Scientist: The target is a plasmid stabilization system protein from Bacteroidia.

Its sequence: MEDYKISWTSRAVKDLRKIYNFYTEQIGEDKAFEIIQSLVNQVDILSDSKFVEIGAVDEQFSHLKRTYKKLIEHNIKITYRTSDNSNTVYINRVFDTRQNPNKNK

The starting minibinder: MKSSKEVLKLFFADLAEEMAESFGVSEEQYLQSVKFAFEFAEEYGLSSEDALLVMKQIRETGSGDKESIEKFIEELKAQ

A model of the two together, with the target as the first chain:
Amino acid sequence: MEDYKISWTSRAVKDLRKIYNFYTEQIGEDKAFEIIQSLVNQVDILSDSKFVEIGAVDEQFSHLKRTYKKLIEHNIKITYRTSDNSNTVYINRVFDTRQNPNKNK
Amino acid sequence: MKSSKEVLKLFFADLAEEMAESFGVSEEQYLQSVKFAFEFAEEYGLSSEDALLVMKQIRETGSGDKESIEKFIEELKAQ
């Protein structure tokens, strides 16, 4: 089994903050904290090559040259790609699919 | 390029103004709790998930005492 490094793009980090702020206002900080914890845990699982290959292709990014994959956890989509040259999984976007699907771009 | 632990440390540090106000502590006190949590996580080889639980424990107890945090970590690993 090969291990991948996990690398968050600046855009994905900003996405994460938006999710935290939204859920803090809607259902309280304790629940928002749990959501962040769950999302990061899901991302860290992608370092295992078995799990990185299970993700579905993200068709919303199919217009781009690179192929992006997605994981969905309780209405939050994590979009990522792998690079075998750098042995890295790049976390591209983190979206709440119920909040505003048009912001997935 | 940022690892998940590095992202979490920076993420919660960037929220210091909001978090410190919410918990009624100074920004310095809050930032110290973030620092302690991630230093312990590195020392004990904790996952990102467990690092966040340590940070929450320090915040809720108001204690960054090393012995208490070590006991908490041992209880986490026993689960």

All structures, and the effect of every change, are inferred from computer predictions rather than measured.

The first variant puts leucine in place of the binder's Ser4, which hydrogen-bonds from helix 1 to target Trp8 and Asp44. Is it predicted to bind more tightly?

Colleague: No; predicted binding is weaker, and the binder has no reliable placement. Leucine's side chain cannot hydrogen-bond, which may explain the loss. The starting sequence remains the working design.

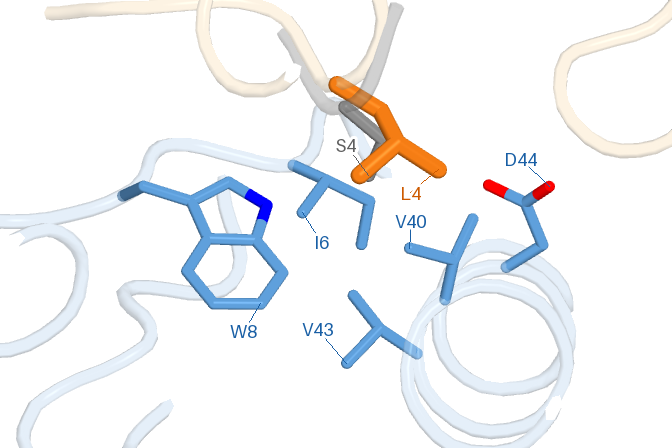
Leucine (orange) in place of binder Ser4 (gray), with target residues including Trp8 and Asp44 in blue. The close-ups each come from a single predicted structure, whose polar contacts are dashed; the discussion ignores those that don't recur across predictions.

Scientist: Take methionine in place of both Leu10 and Leu52, and lysine in place of Glu60. Only Leu52, in helix 3, has steady contacts, with target Phe33 and Gln37. Is this a predicted improvement or a liability?

Colleague: It improves predicted binding, and all three enter the working design. Met52 keeps those contacts and reaches target Ile36, Met10 grazes target Val13, and Lys60 has no lasting contact. Flexible methionine may fit the hydrophobic surface better, but the credit cannot be divided.

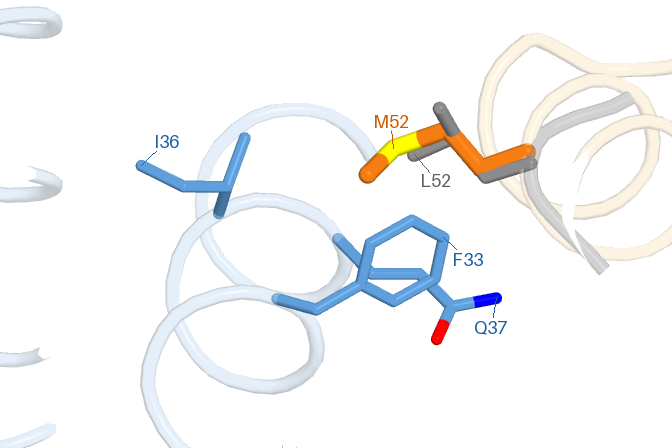
Methionine in place of binder Leu52, by target Phe33, Ile36 and Gln37.

Scientist: Binder Leu8 rests against target Val40. Does phenylalanine in its place reduce predicted affinity?

Colleague: Yes, predicted affinity falls sharply, and no dependable arrangement emerges. The ring may be too bulky for this spot.

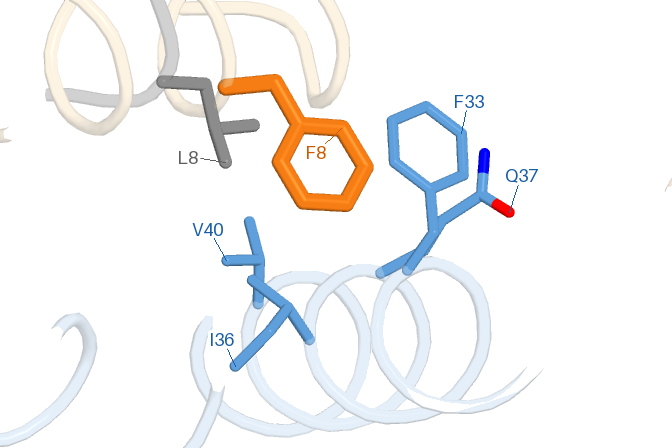
Phenylalanine in place of binder Leu8, near target Ile36 and Val40.

Scientist: Consider leucine in place of Ser4, phenylalanine in place of Val7 and tryptophan in place of Arg59. Ser4 bonds to target Trp8 and Asp44, Val7 touches target Trp8 and Val13, and Arg59 pairs with target Glu29. Is modelled binding tighter?

Colleague: No; it is predicted to be far weaker, with uncertain docking. Lost polar bonds and added bulk could both contribute.

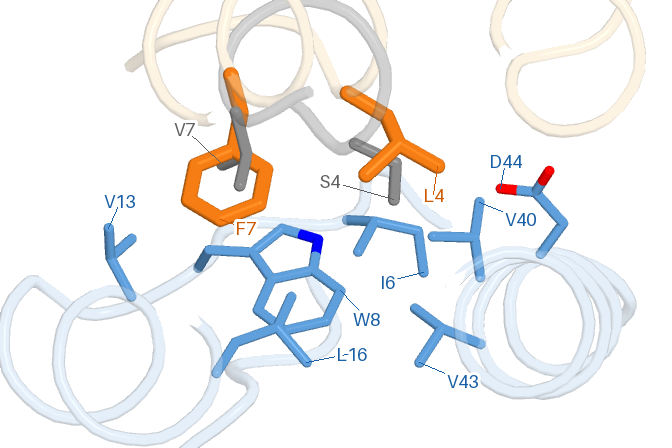
Leucine and phenylalanine in place of binder Ser4 and Val7, near target Trp8, Val13 and Asp44.

Scientist: What about asparagine in place of Ser4, with leucine in place of Glu49? Ser4 has those same bonds, while Glu49 touches target Gln37 and Asn41, with a backbone hydrogen bond to the former. Improvement or liability?

Colleague: A predicted liability, leaving the binder's position unclear. Asparagine may not reproduce serine's geometry, or leucine may suit the target's amides poorly.

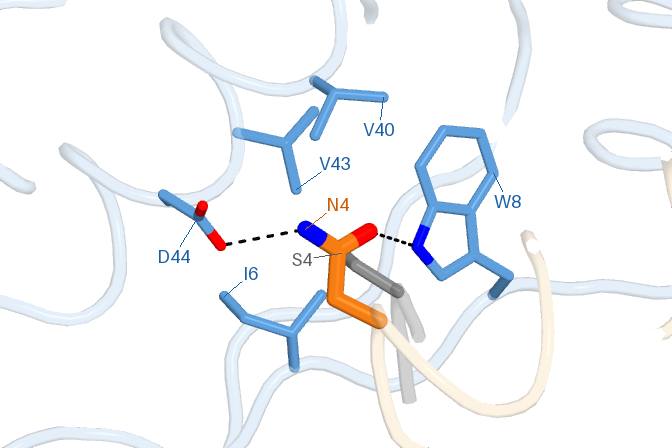
Asparagine in place of binder Ser4, near target Trp8 and Asp44.

Scientist: Does expected affinity drop with glutamate in place of Val7, against target Trp8 and Val13, and isoleucine in place of Leu8, against target Val40?

Colleague: Yes, it is expected to drop steeply, and no convincing complex forms. A charge on that hydrophobic patch is a plausible cause, though isoleucine's branching may matter too.

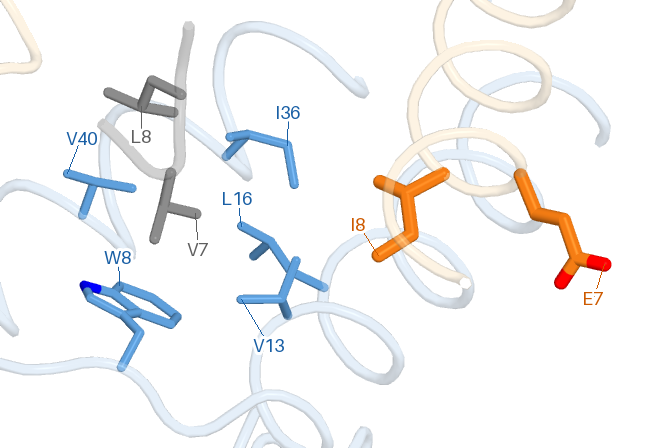
Glutamate and isoleucine in place of binder Val7 and Leu8, overlaid on the earlier pose near target Trp8, Val13 and Val40.

Scientist: Binder Phe11 lies against target Leu16, Arg17 and Tyr20, and binder Phe12 against target Phe33. With tyrosine in place of each, is predicted binding tighter?

Colleague: No; predicted binding is much weaker, without a trustworthy placement. One or both hydroxyls might be buried without a partner.

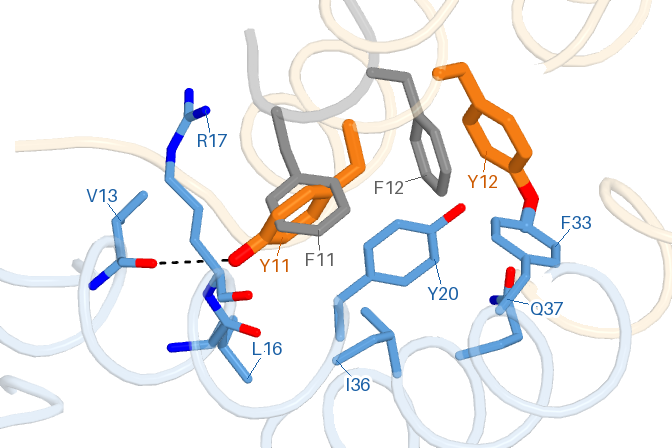
Tyrosines in place of binder Phe11 and Phe12, near target Leu16, Tyr20 and Phe33.

Scientist: In binder helix 3, Lys56 leans on target Phe33. Does leucine in its place help or hurt?

Colleague: It greatly improves predicted binding and joins the working design. Leu56 still meets that ring. Binder Phe11 and Leu15 now reach it too, and Phe11 trades target Arg17 for Ile36, while binder Glu49 lets go of target Gln37. An uncharged side chain probably completes a hydrophobic cluster around the ring.

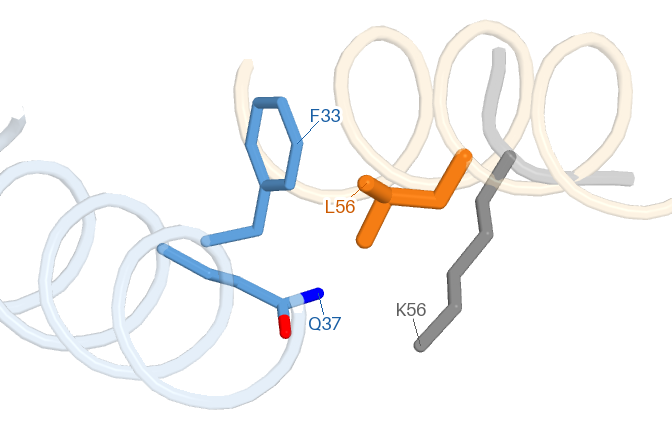
Leucine in place of binder Lys56, by target Phe33 and Gln37.

Scientist: Binder Asp14 only brushes target Arg17. Does glutamate in its place reduce computed affinity?

Colleague: Yes, computed affinity decreases greatly, so Asp14 stays. Glu14 forms a salt bridge with that arginine, while binder Val7 loses target Val13. These contacts don't readily explain so large a drop.

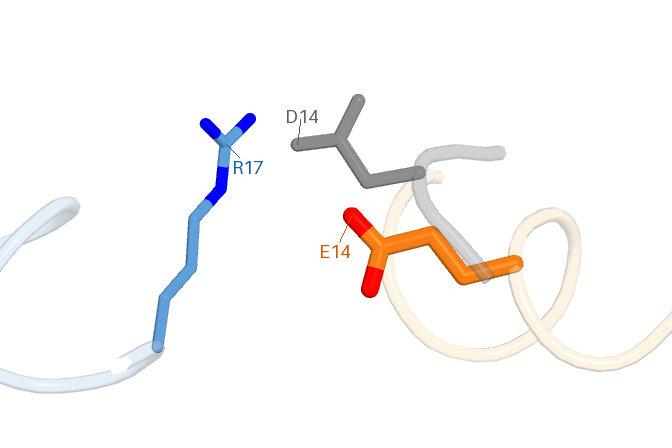
Glutamate in place of binder Asp14, by target Arg17.

Scientist: Now combine glutamate in place of Asp14, beside target Arg17, with glutamine in place of Ser4, the partner of target Trp8 and Asp44. Is this predicted to bind more tightly than the working design?

Colleague: Yes, predicted binding is tighter, and both are kept. The binder shifts: Gln4 lies against target Val40 and hydrogen-bonds to Asp44, while Glu14 touches target Val13 and forms salt bridges with Lys14 and Arg17. Binder Val7 moves from target Val13 to Val40, and binder Met10 and Phe11 settle onto target Val13 and Leu16 respectively. The binder's tip loses contacts, including Lys2's backbone bond to target Trp8. Since glutamate alone fares badly, glutamine seems to allow a position that suits it.

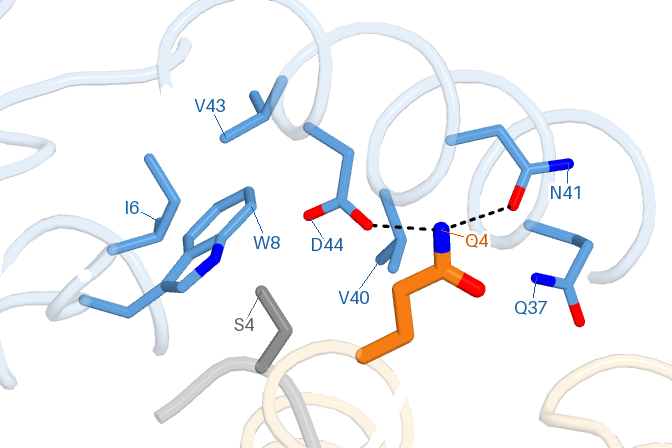
Glutamine in place of binder Ser4, near target Trp8, Val40 and Asp44.

Scientist: Binder Glu18 makes a salt bridge to target Arg17 and a hydrogen bond to Asn21. Is glutamine in its place an improvement or a liability?

Colleague: It's a predicted liability. The hydrogen bond survives, but the salt bridge goes, as does binder Glu17's bridge to the same arginine. The negative charge appears to matter.

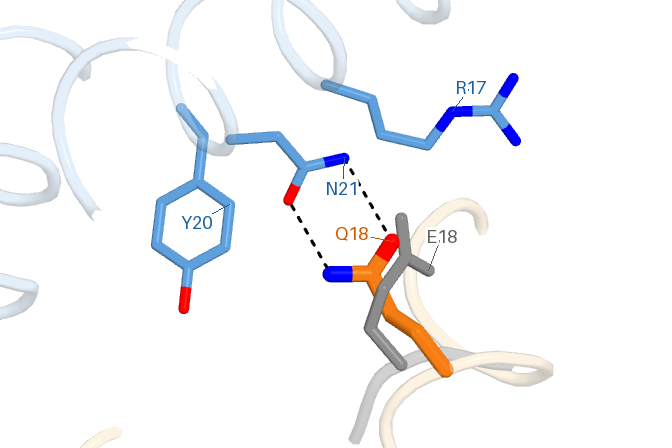
Glutamine in place of binder Glu18, by target Arg17, Tyr20 and Asn21.

Scientist: Take methionine in place of Gln4, isoleucine in place of Leu8 and aspartate in place of Ser48. Gln4 engages target Val40 and Asp44, Leu8 skims target Ile36, Gln37 and Val40, and Ser48 hydrogen-bonds to target Gln37. Does predicted affinity fall?

Colleague: Yes, the predicted fall is large, and the docking is unresolved. Lost hydrogen bonds or altered packing could be responsible; no single change is isolated.

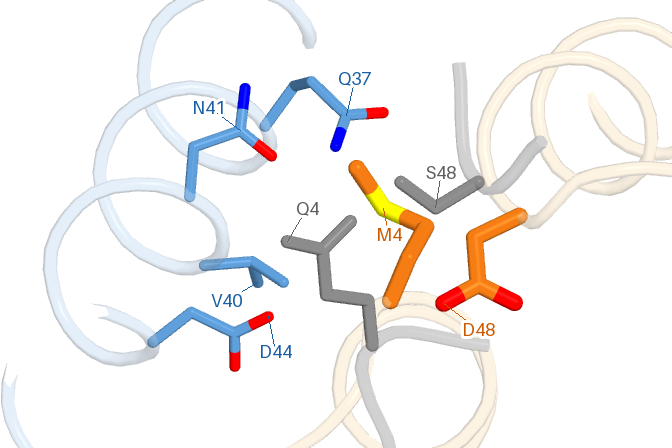
Methionine and aspartate in place of binder Gln4 and Ser48, overlaid on the earlier pose near target Gln37 and Asp44.

Scientist: Binder Phe23, in helix 1, has no consistent contact with the target. Does isoleucine in its place tighten modelled binding?

Colleague: Yes, modelled binding is tighter, and Ile23 is carried forward. It has no steady target contact either, so the interface doesn't explain the gain.

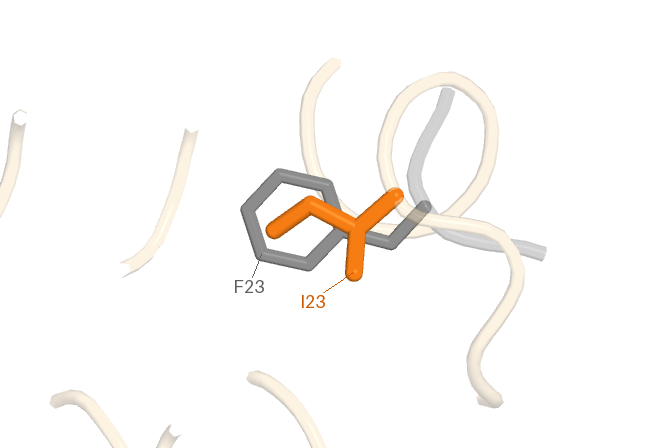
Isoleucine in place of binder Phe23, with no target residue close enough to draw.

Scientist: Does asparagine in place of Leu8, which lightly touches target Ile36, Gln37 and Val40, help or hurt?

Colleague: It hurts predicted binding badly, leaving no credible placement. Despite leucine's light contacts, a polar amide probably suits these largely hydrophobic surroundings poorly.

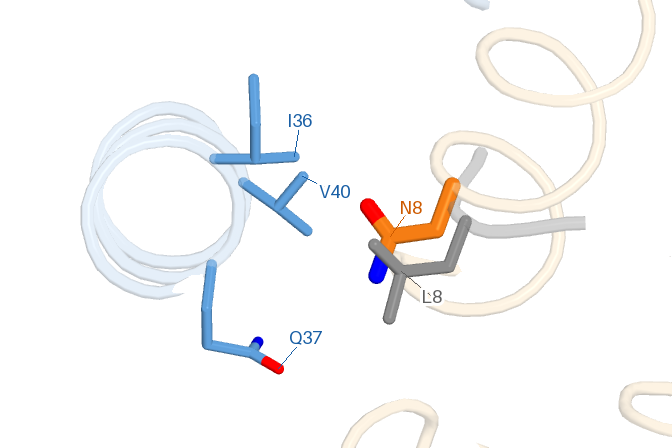
Asparagine in place of binder Leu8, overlaid on the earlier pose near target Ile36, Gln37 and Val40.

Scientist: Consider tyrosine in place of Gln4, which touches target Val40 and Asp44, and alanine in place of Phe11, which sits among target Leu16, Tyr20, Phe33 and Ile36. Does expected affinity decrease?

Colleague: Yes, expected affinity plunges, and the complex is poorly defined. Removing the ring likely leaves a cavity, though tyrosine may share the blame.

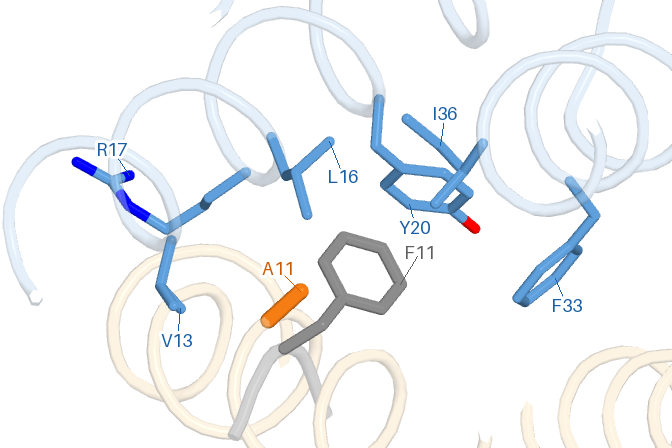
Alanine in place of binder Phe11, among target Leu16, Tyr20, Phe33 and Ile36.

Scientist: Binder Glu49 now touches target Gln37 and hydrogen-bonds to Asn41. Is predicted binding tighter with tyrosine in its place?

Colleague: No; predicted binding is weaker. Tyr49 only grazes target Gln37 and lacks the hydrogen bond, suggesting glutamate better suits these amides.

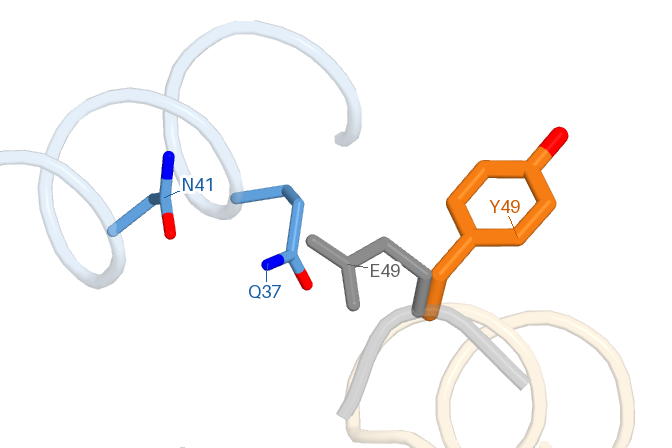
Tyrosine in place of binder Glu49, by target Gln37 and Asn41.

Scientist: What of serine in place of Gln4, leucine in place of Met10 and isoleucine in place of Ser63? Gln4 meets target Val40 and Asp44, Met10 meets target Val13, and Ser63, in a loop, has no steady target partner. Improvement or liability?

Colleague: A large predicted liability. The binder shifts, restoring Ser4's bonds to target Trp8 and Asp44 and Lys2's backbone bond. But binder Val7 loses target Val40, binder Glu14 stops resting on target Val13 and Lys14, and neither Leu10 nor Ile63 holds a contact. This fits the idea that Glu14 needs the position adopted with Gln4, without isolating it.

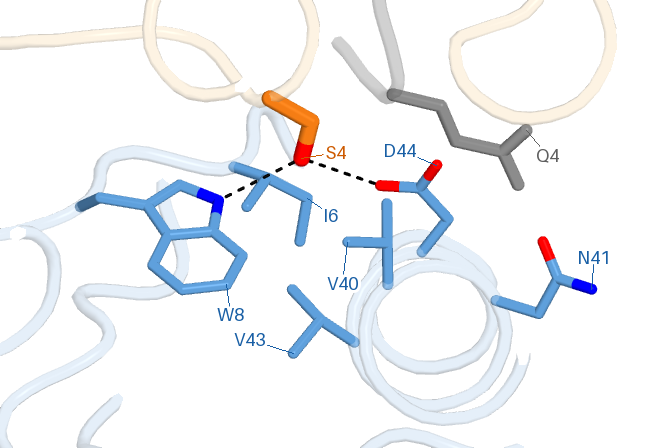
Serine in place of binder Gln4, near target Trp8, Val40 and Asp44.

Scientist: Does leucine alone in place of Gln4, against target Val40 and Asp44, reduce predicted affinity?

Colleague: Yes, predicted affinity decreases greatly. Leu4 touches both residues, but binder Glu49 loses its hydrogen bond to target Asn41. A nonpolar side chain may be a poor neighbor for the charged aspartate.

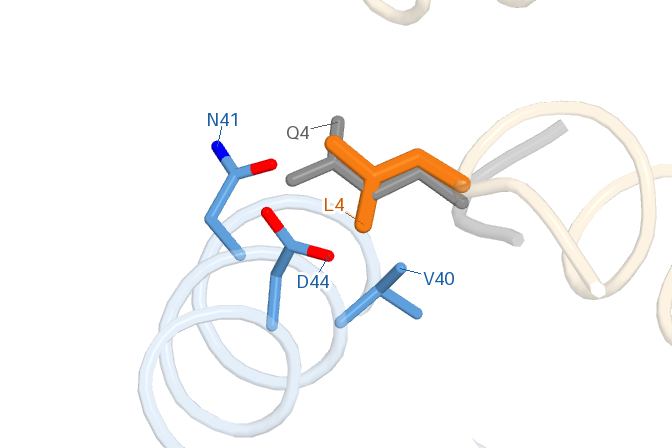
Leucine in place of binder Gln4, near target Val40, Asn41 and Asp44.

Scientist: Which design comes out best overall?

Colleague: The one carrying Gln4, Met10, Glu14, Ile23, Met52, Leu56 and Lys60. It is predicted to bind far better than the start, with a confidently modelled interface.

Its sequence: MKSQKEVLKMFFAELAEEMAESIGVSEEQYLQSVKFAFEFAEEYGLSSEDAMLVMLQIRKTGSGDKESIEKFIEELKAQ

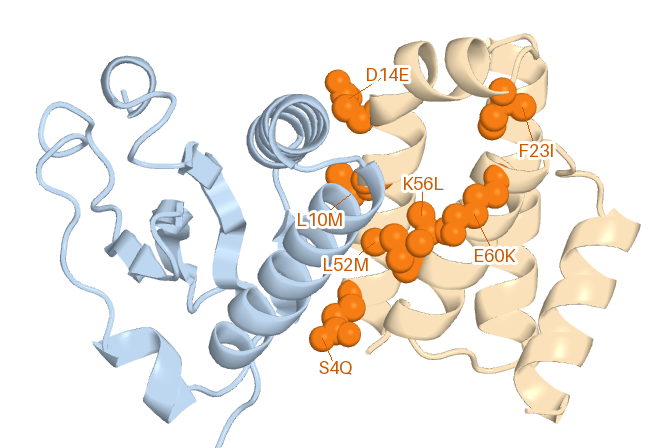
The final complex, with the target pale blue, the binder pale orange and side chains that differ from the start as orange spheres.

Scientist: So what does this target want from a binder?

Colleague: The predictions favor a hydrophobic center built from helices 1 and 3. Binder Phe11 spans target Leu16, Tyr20, Phe33 and Ile36, while binder Phe12, Met52 and Leu56 gather around target Phe33. Leucine at 56 gives the clearest single gain. Binder Val7, Met10 and Leu15 extend that surface, and leucine is preferred at 8.

Around the center, they favor polar partners: binder Glu14, Glu17 and Glu18 for target Arg17, binder Ser48 and Glu49 for target Gln37 and Asn41, and binder Arg59 for target Glu29. Binder position 4 is best served by a polar side chain facing target Asp44, and Glu14 succeeds only alongside Gln4.

They argue against leucine at binder position 4, a ring or an amide at 8, losing the charge at 18 and tyrosine at 49. Charge or bulk at 7 and replacing Phe11 or Phe12 also look unfavorable, though that evidence comes only from combined changes.